User: A phenylalanine sits on a strand of DNA-binding protein HU, in a site otherwise built largely from helices. HU is the target of an 87-residue minibinder.

Target: MNKQELIAQVATAAGLGKNEASRAVEAVFETISGCLKKGDEVRLVGFGTFAVSKRKASTGRNPRTGEPMTIKASSQPKFKAGKVLKDSLN

Starting binder: ESEVEKKFAAAMAAQTKKMTETIKEIKKSGSKGSKEKLRKSRTENSEAAGKAFREIAKEAGSPEAERLAIIFTIIFVLMFAIIASSS

In silico complex, binder last:
Amino acid sequence: MNKQELIAQVATAAGLGKNEASRAVEAVFETISGCLKKGDEVRLVGFGTFAVSKRKASTGRNPRTGEPMTIKASSQPKFKAGKVLKDSLN
Amino acid sequence: ESEVEKKFAAAMAAQTKKMTETIKEIKKSGSKGSKEKLRKSRTENSEAAGKAFREIAKEAGSPEAERLAIIFTIIFVLMFAIIASSS
């Protein structure tokens, strides 16, 4: 399923026009992205939680040369499936 | 409110269970028409779930409940995509 198929299904299921469904779907994804950029979690009841995992800056060794190197701090998105979704896959 | 959210969560769980059972039956058949049956099932299950969510919103009678019905509908369609692709 791609984005256009998702929008069409939402329009039918929610009783919305195609344009209204498109705007709603996009707003959900934009809101999730914005919350993650701020480091906030997005909890979707019945689905799961989008969160950010932060890696601390640290010092390590270059595995090819053995020289000291700095490992940069980074932020990574993660998703933890809720019980309903996990149960439905099994 | 909290009670409205509980109603949406319960409806989501019930509709997801029904949808999962339908998807498993279609995939178990392994027939040449499985893709078409999945597409028809997606439409039928999504419409049923959307109706259930809209009925909860109508009972609550608030703009916030109407927005929640739309949000839960979007989540349900995403769940269908994941479940249908998982096996």

How is each step judged?

Reply: Against the baseline, the best design so far, which changes only when a step improves on it. All structures and effects on binding are computed predictions, not measurements.

User: Start with T20R/R42K/L78V. Binder Thr20 touches HU's Ser88, Arg42 its Met1 and Gln9, and Leu78 its Leu6 and Phe47. Which way would binding move?

Reply: Downward, most likely, with no reliable placement of the binder. Valine may be too short to fill leucine's hydrophobic space, though any of the swaps could be responsible.

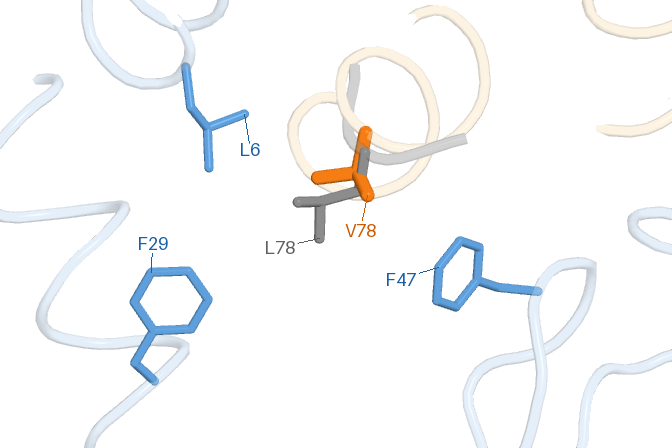
L78V near target Leu6, Phe29 and Phe47, with the old side chain gray, the new orange and target residues blue. Here and below, any dashes link polar atoms that lie close in one sampled model; only those that persist from model to model count as bonds in the text.

User: Does K24T/G50V favor complex formation? Binder Lys24 grazes HU's Asn90, and Gly50 its Ala13.

Reply: Formation is predicted to be strongly disfavored, and the arrangement is uncertain. Glycine may allow a close approach between helices that valine obstructs.

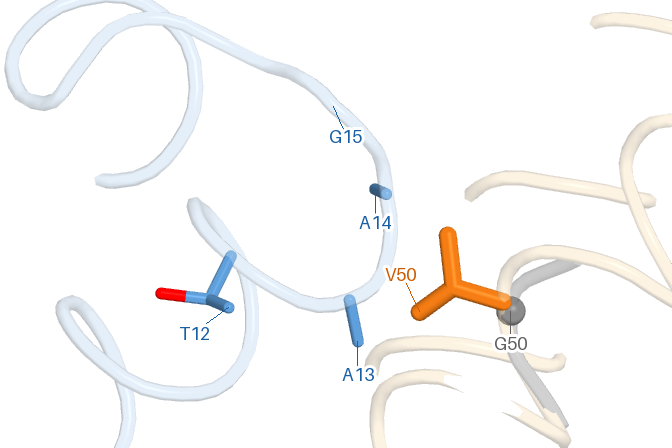
G50V, laid onto the earlier design's pose, near target Thr12, Ala13 and Ala14.

User: Would T16W/R54H/I83L keep, gain or lose binding? Binder Thr16 touches HU's Val84, Arg54 hydrogen-bonds to its Ala13 and Ala14 backbone, and Ile83 meets its Leu85, Ser88 and Leu89.

Reply: It is likely to lose binding, and no clear pose emerges. Histidine may not reach the backbone that arginine does, or tryptophan may crowd the interface.

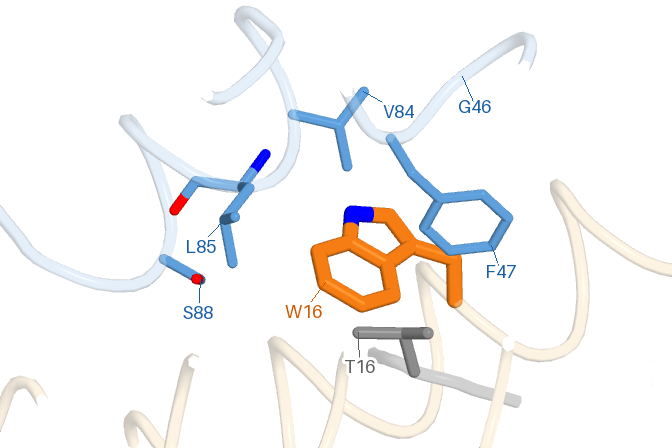
T16W near target Phe47, Val84 and Ser88.

User: Suppose the baseline acquires I75L/I83V/S86N. Binder Ile75 rests on HU's Leu44 and Phe47, and Ile83 on its Leu85, Ser88 and Leu89, while Ser86 grazes that Leu89.

Reply: Predicted binding moves upward, making this the baseline. Leu75 keeps both partners, Val83 keeps only HU's Ser88, and binder Phe72 eases off HU's Val45. Asn86 lies against HU's Leu89 and hydrogen-bonds to its backbone, so the longer amide may offset the lost packing.

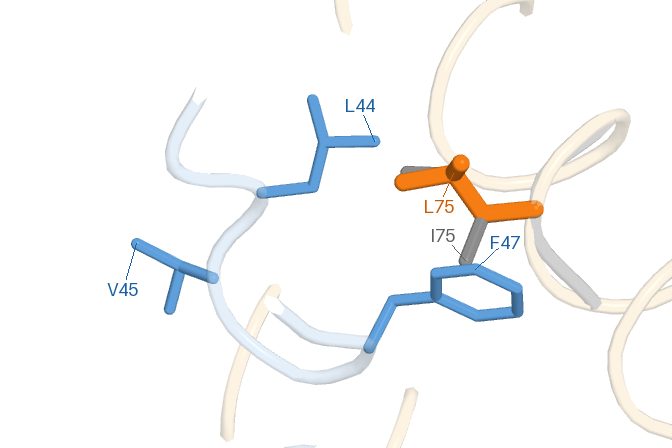
I75L near target Leu44, Val45 and Phe47.

User: Is the complex favored by T20S/I74Y/V77N? Binder Thr20 touches HU's Ser88, Ile74 its Val10, Ala24 and Val25, and Val77 its Met1, Leu6, Gln9 and Val10.

Reply: Heavily disfavored, in the prediction, with no dependable pose. This mostly nonpolar surface probably accommodates neither a bulky tyrosine nor an asparagine that needs hydrogen-bond partners.

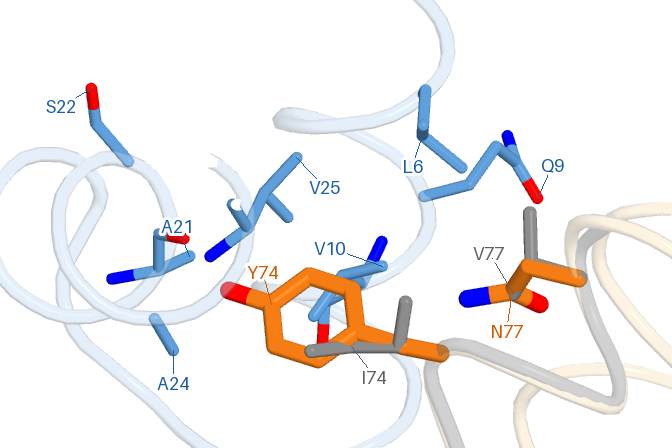
I74Y/V77N, laid onto the earlier design's pose, near target Leu6, Val10 and Val25.

User: What is expected of R42M/F72S/L78K? Binder Arg42 meets HU's Met1 and Gln9, Phe72 brushes its Val45, and Leu78 now contacts its Leu6, Phe29 and Phe47.

Reply: It is likely to lose much of its binding, and its placement is unresolved. Burying lysine's charge among hydrophobic side chains is a plausible cause.

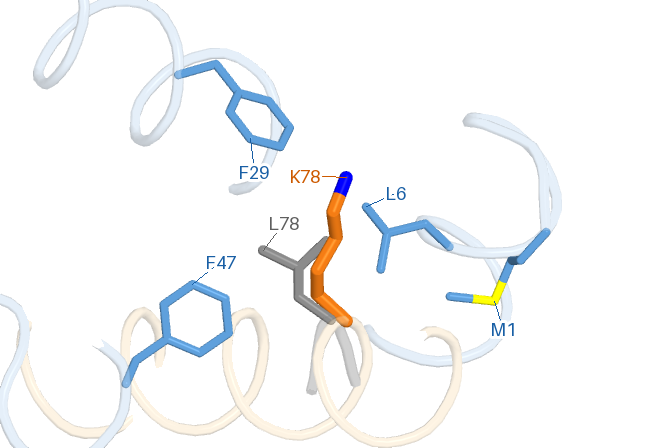
L78K near target Leu6, Phe29 and Phe47.

User: Where would binding move with E1S alone? Binder Glu1 has no lasting contact with HU.

Reply: Sharply upward, most likely, and E1S joins the baseline. Ser1 makes no lasting contact either, so the contacts don't explain the gain.

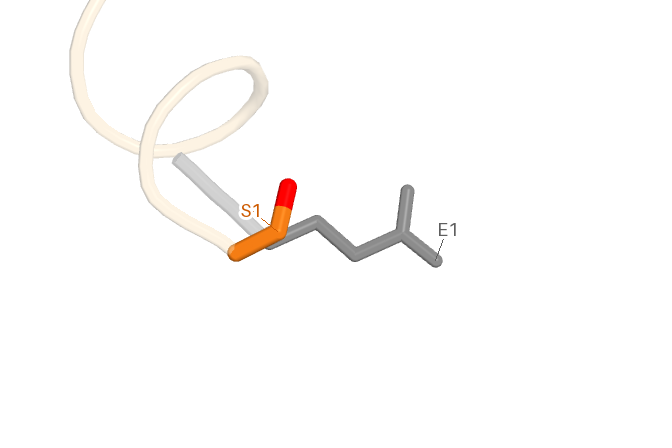
E1S, with no target residue close enough to draw.

User: Does S85A favor the complex? Binder Ser85, on helix 3, has no consistent partner on HU.

Reply: Predicted formation is about unchanged, so Ser85 stays. Alanine finds no partner either, which may be why it matters little.

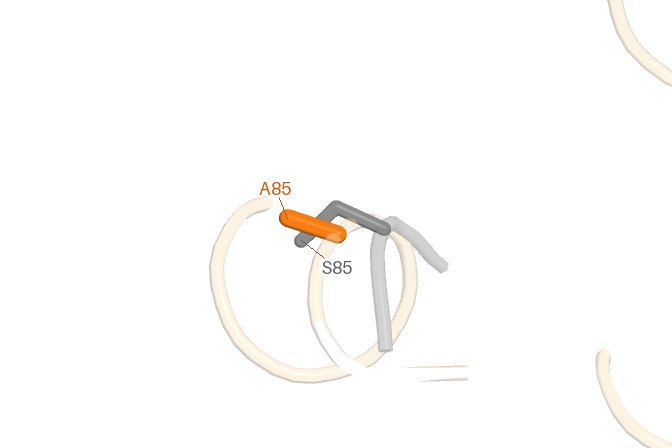
S85A, with no target residue near enough to show.

User: Would T16N/T73W/V83E keep, gain or lose binding? Binder Thr16 touches HU's Val84, Thr73 its Ala13 and Ala14, and Val83 its Ser88.

Reply: A large loss is likely, with no trustworthy pose. Tryptophan may be too big to lie against the alanines, and glutamate brings charge near HU's leucines.

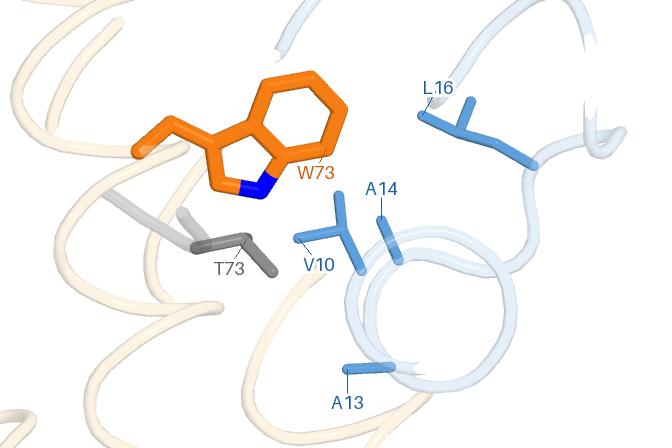
T73W near target Ala13, Ala14 and Leu16.

User: Imagine adding T43H/I82Y. Binder Thr43 hydrogen-bonds to HU's Gln9, and Ile82 sits against its Phe47, Leu85 and Leu89.

Reply: Binding most likely falls steeply. His43 loses the hydrogen bond, and binder Tyr82 and Leu78 both lose HU's Phe47. Other contacts shift, and new hydrogen bonds from binder Lys24 and Arg42 don't compensate. The larger ring may pry the hydrophobic center apart.

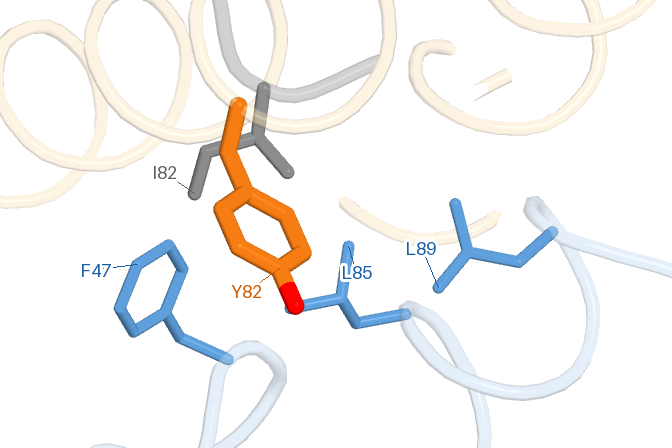
I82Y near target Phe47, Leu85 and Leu89.

User: Is formation favored or disfavored by E47S/L75W? Binder Glu47 rests on HU's Thr12, and Leu75 on its Leu44 and Phe47.

Reply: Strongly disfavored, as modelled. Trp75 keeps both partners, but Ser47 only grazes HU, binder Thr43 loses its bond to HU's Gln9, and binder Ile82 leaves HU's Leu85. Tryptophan may fit only by displacing its neighbors.

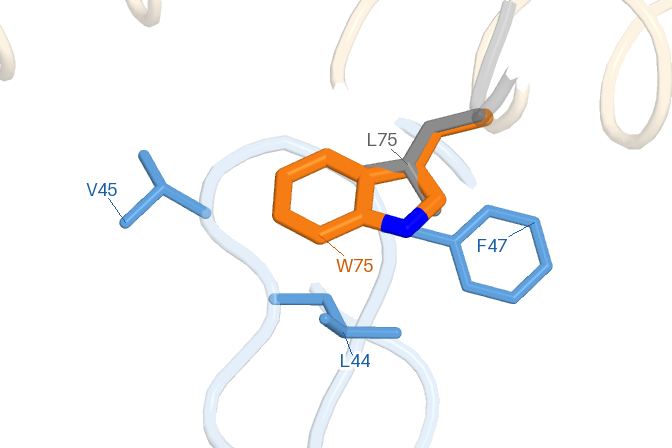
L75W near target Leu44, Val45 and Phe47.

User: How should T16A/S34E fare? Binder Thr16 touches HU's Val84, while Ser34 has no regular target contact.

Reply: It is likely to gain binding, and both swaps carry forward. Ala16 only skims HU's Val84 and Ser88, while binder Met79 regains packing against that valine. A smaller side chain may make room, though Glu34 could contribute too.

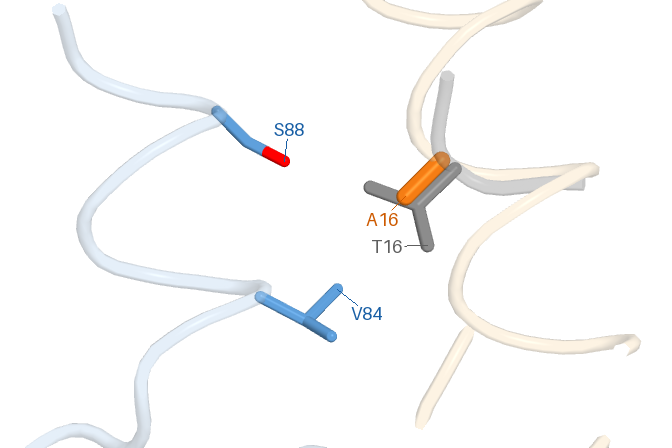
T16A near target Val84 and Ser88.

User: Which direction would K24R/S29K/E47I take binding? Binder Lys24 grazes HU's Asn90, Ser29 has no stable partner, and Glu47 touches HU's Thr12.

Reply: Upward, most likely, giving a new baseline. Arg24 hydrogen-bonds to HU's Asn90 backbone, Ile47 keeps its Thr12 contact, and binder Ser46 settles against HU's Gln9. Arginine's reach and isoleucine's fit against threonine's methyl group may both help.

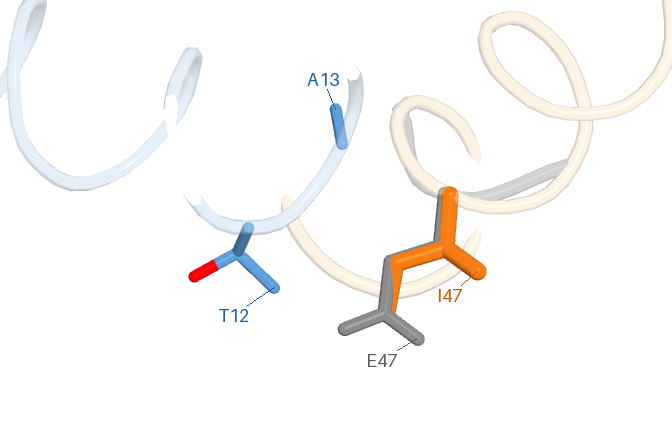
E47I near target Thr12 and Ala13.

User: Does S46L/I70S/I74F favor the complex? Binder Ser46 meets HU's Gln9, Ile70 its Leu16, and Ile74 its Val10, Ala24 and Val25.

Reply: It is predicted to disfavor it greatly, leaving the pose uncertain. Serine probably gives up hydrophobic contact, while leucine and phenylalanine may overfill their spaces.

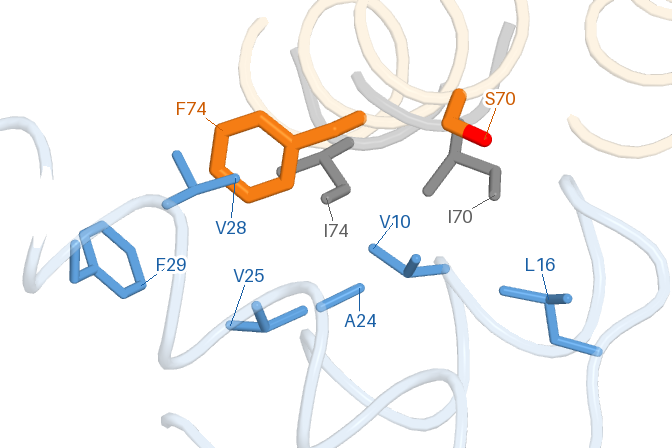
I74F/I70S near target Val10, Leu16, Ala24 and Val25.

User: Would R42L/T43R/T73M keep, gain or lose binding? Binder Arg42 and Thr43 hydrogen-bond to HU's Gln9, Arg42 also touches its Met1, and Thr73 covers its Ala13 and Ala14.

Reply: It is likely to lose a great deal. Both bonds to HU's Gln9 vanish. Met73 keeps the alanines, but binder Arg54 loses its bond to HU's Ala14, and binder Ile70 leaves HU's Leu16. That suggests the polar contacts help hold the helices in register.

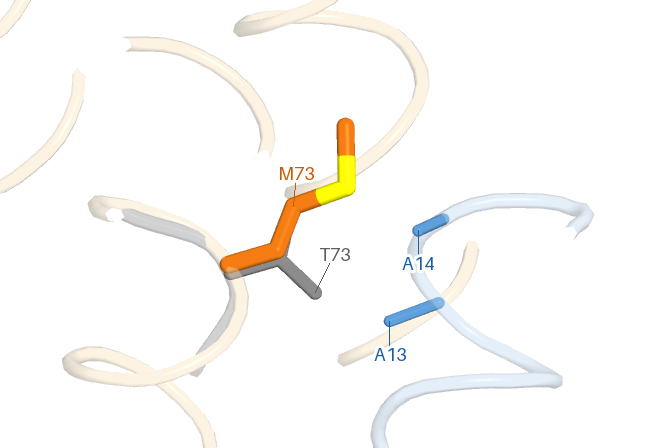
T73M near target Ala13 and Ala14.

User: Suppose the baseline takes G50I/M79H/V83Y. Binder Gly50 brushes HU's Ala13, Met79 contacts its Phe47, Val84 and Leu85, and Val83 its Ser88 and Leu89.

Reply: Expected binding drops sharply, with no convincing placement. Histidine is probably a poor substitute for flexible, nonpolar methionine, and both other swaps add bulk.

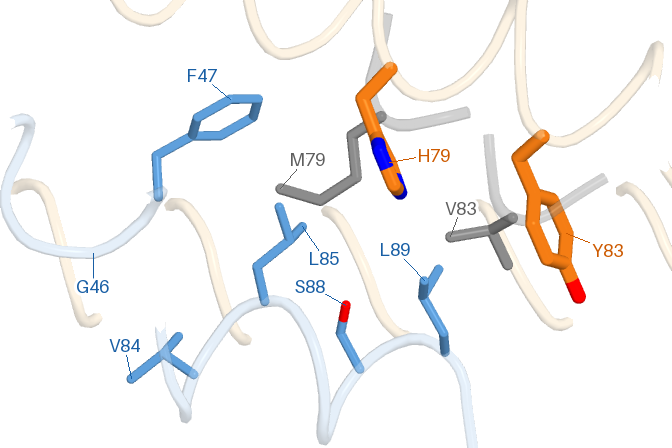
M79H/V83Y near target Phe47, Val84, Leu85 and Leu89.

User: Is the complex favored by T20H? Binder Thr20 now only skims HU's Ser88.

Reply: Predicted formation is essentially unaffected, so Thr20 stays. His20 lies against that serine and hydrogen-bonds to its backbone, but a bond at the rim may merely replace one with water.

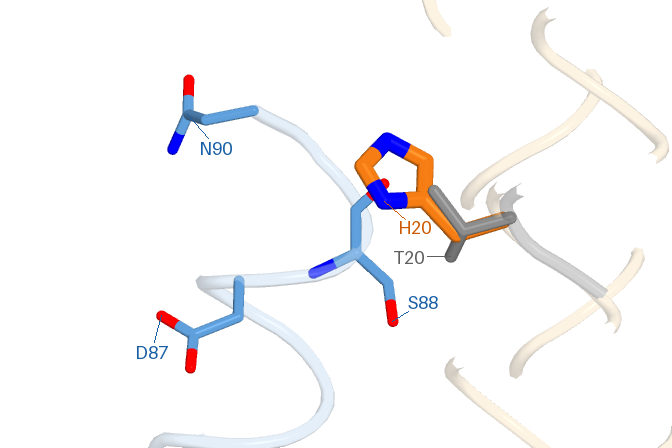
T20H near target Asp87, Ser88 and Asn90.

User: What is expected of T43N/G50Y/L78V? Binder Thr43 hydrogen-bonds to HU's Gln9, Gly50 grazes its Ala13, and Leu78 meets its Leu6, Phe29 and Phe47.

Reply: It is likely to lose binding. Asn43 keeps the bond, but Val78 no longer reaches HU's Phe29. Tyr50 covers HU's Ala13 and Ala14, while binder Ile47, Arg54 and Thr73 lose contacts nearby, perhaps pushed away by the ring.

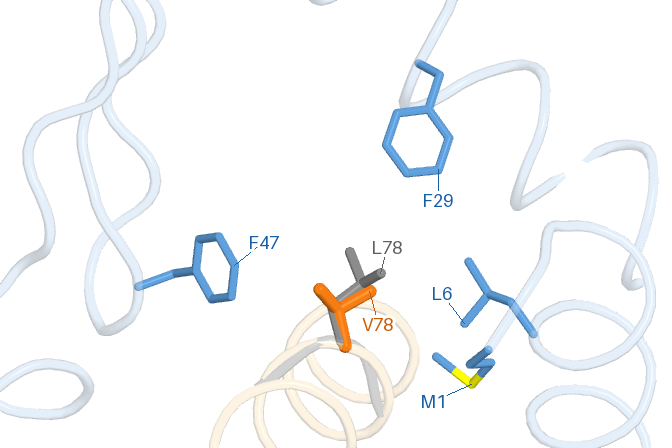
L78V near target Met1, Leu6, Phe29 and Phe47.

User: Where would A9I/I47Q/L78Y move binding? Binder Ala9 brushes HU's Val45, Ile47 touches its Thr12, and Leu78 its Leu6, Phe29 and Phe47.

Reply: Far downward, most likely, with no settled pose. Tyrosine may be too large and polar for leucine's place, though its effect isn't isolated.

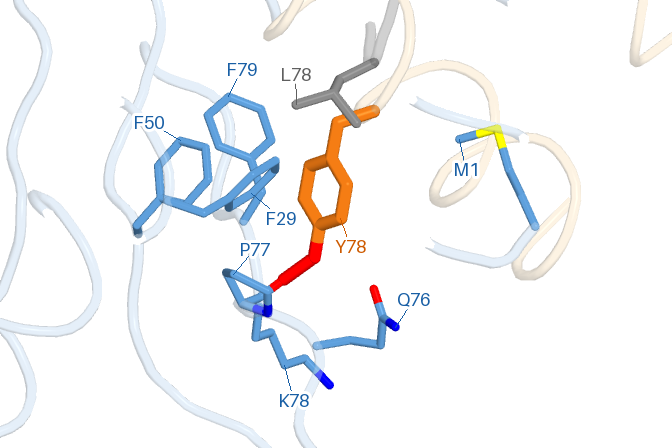
L78Y with target Met1, Phe29, Phe50 and Phe79.

User: Which design comes out best overall?

Reply: The one carrying E1S/T16A/K24R/S29K/S34E/E47I/I75L/I83V/S86N. It is predicted to bind far better than the start, and its interface is modelled with confidence.

Final binder: SSEVEKKFAAAMAAQAKKMTETIREIKKKGSKGEKEKLRKSRTENSIAAGKAFREIAKEAGSPEAERLAIIFTILFVLMFAIVASNS

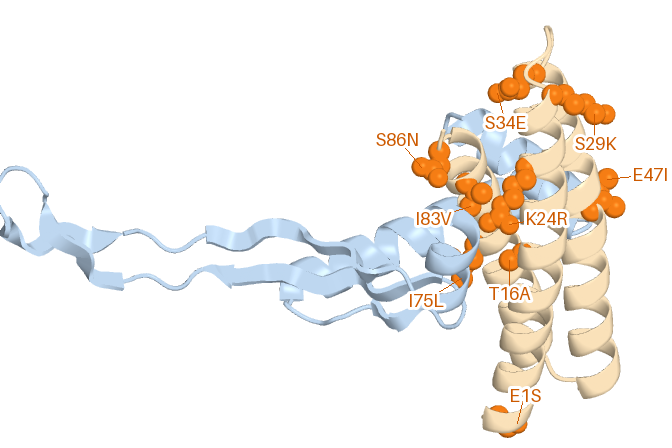
The whole final complex, with the target pale blue, the binder pale orange and side chains that differ from the start as orange spheres.

User: What does this target want from a binder?

Reply: The predictions favor a helix of medium-sized, nonpolar side chains. Binder Leu75, Leu78, Met79 and Ile82 surround HU's Phe47, while binder Ile70, Ile74 and Val77 extend the patch over HU's Leu16, Val25 and Val10.

Around that core, they favor side chains that donate hydrogen bonds: binder Arg42 and Thr43 to HU's Gln9, and binder Arg54, Asn86 and Arg24 to its backbone. The best design also has small residues at binder positions 16, 50 and 73, isoleucine at 47 and valine at 83. Serine at position 1 is the only gain traced to a single swap, and it remains unexplained.

The predictions argue against large rings or polar and charged groups in the core, shortening binder Leu78, enlarging binder Gly50, and giving up the bonds to HU's Gln9. Those warnings come from combined swaps, so the overall pattern is firmer than the blame on any one position.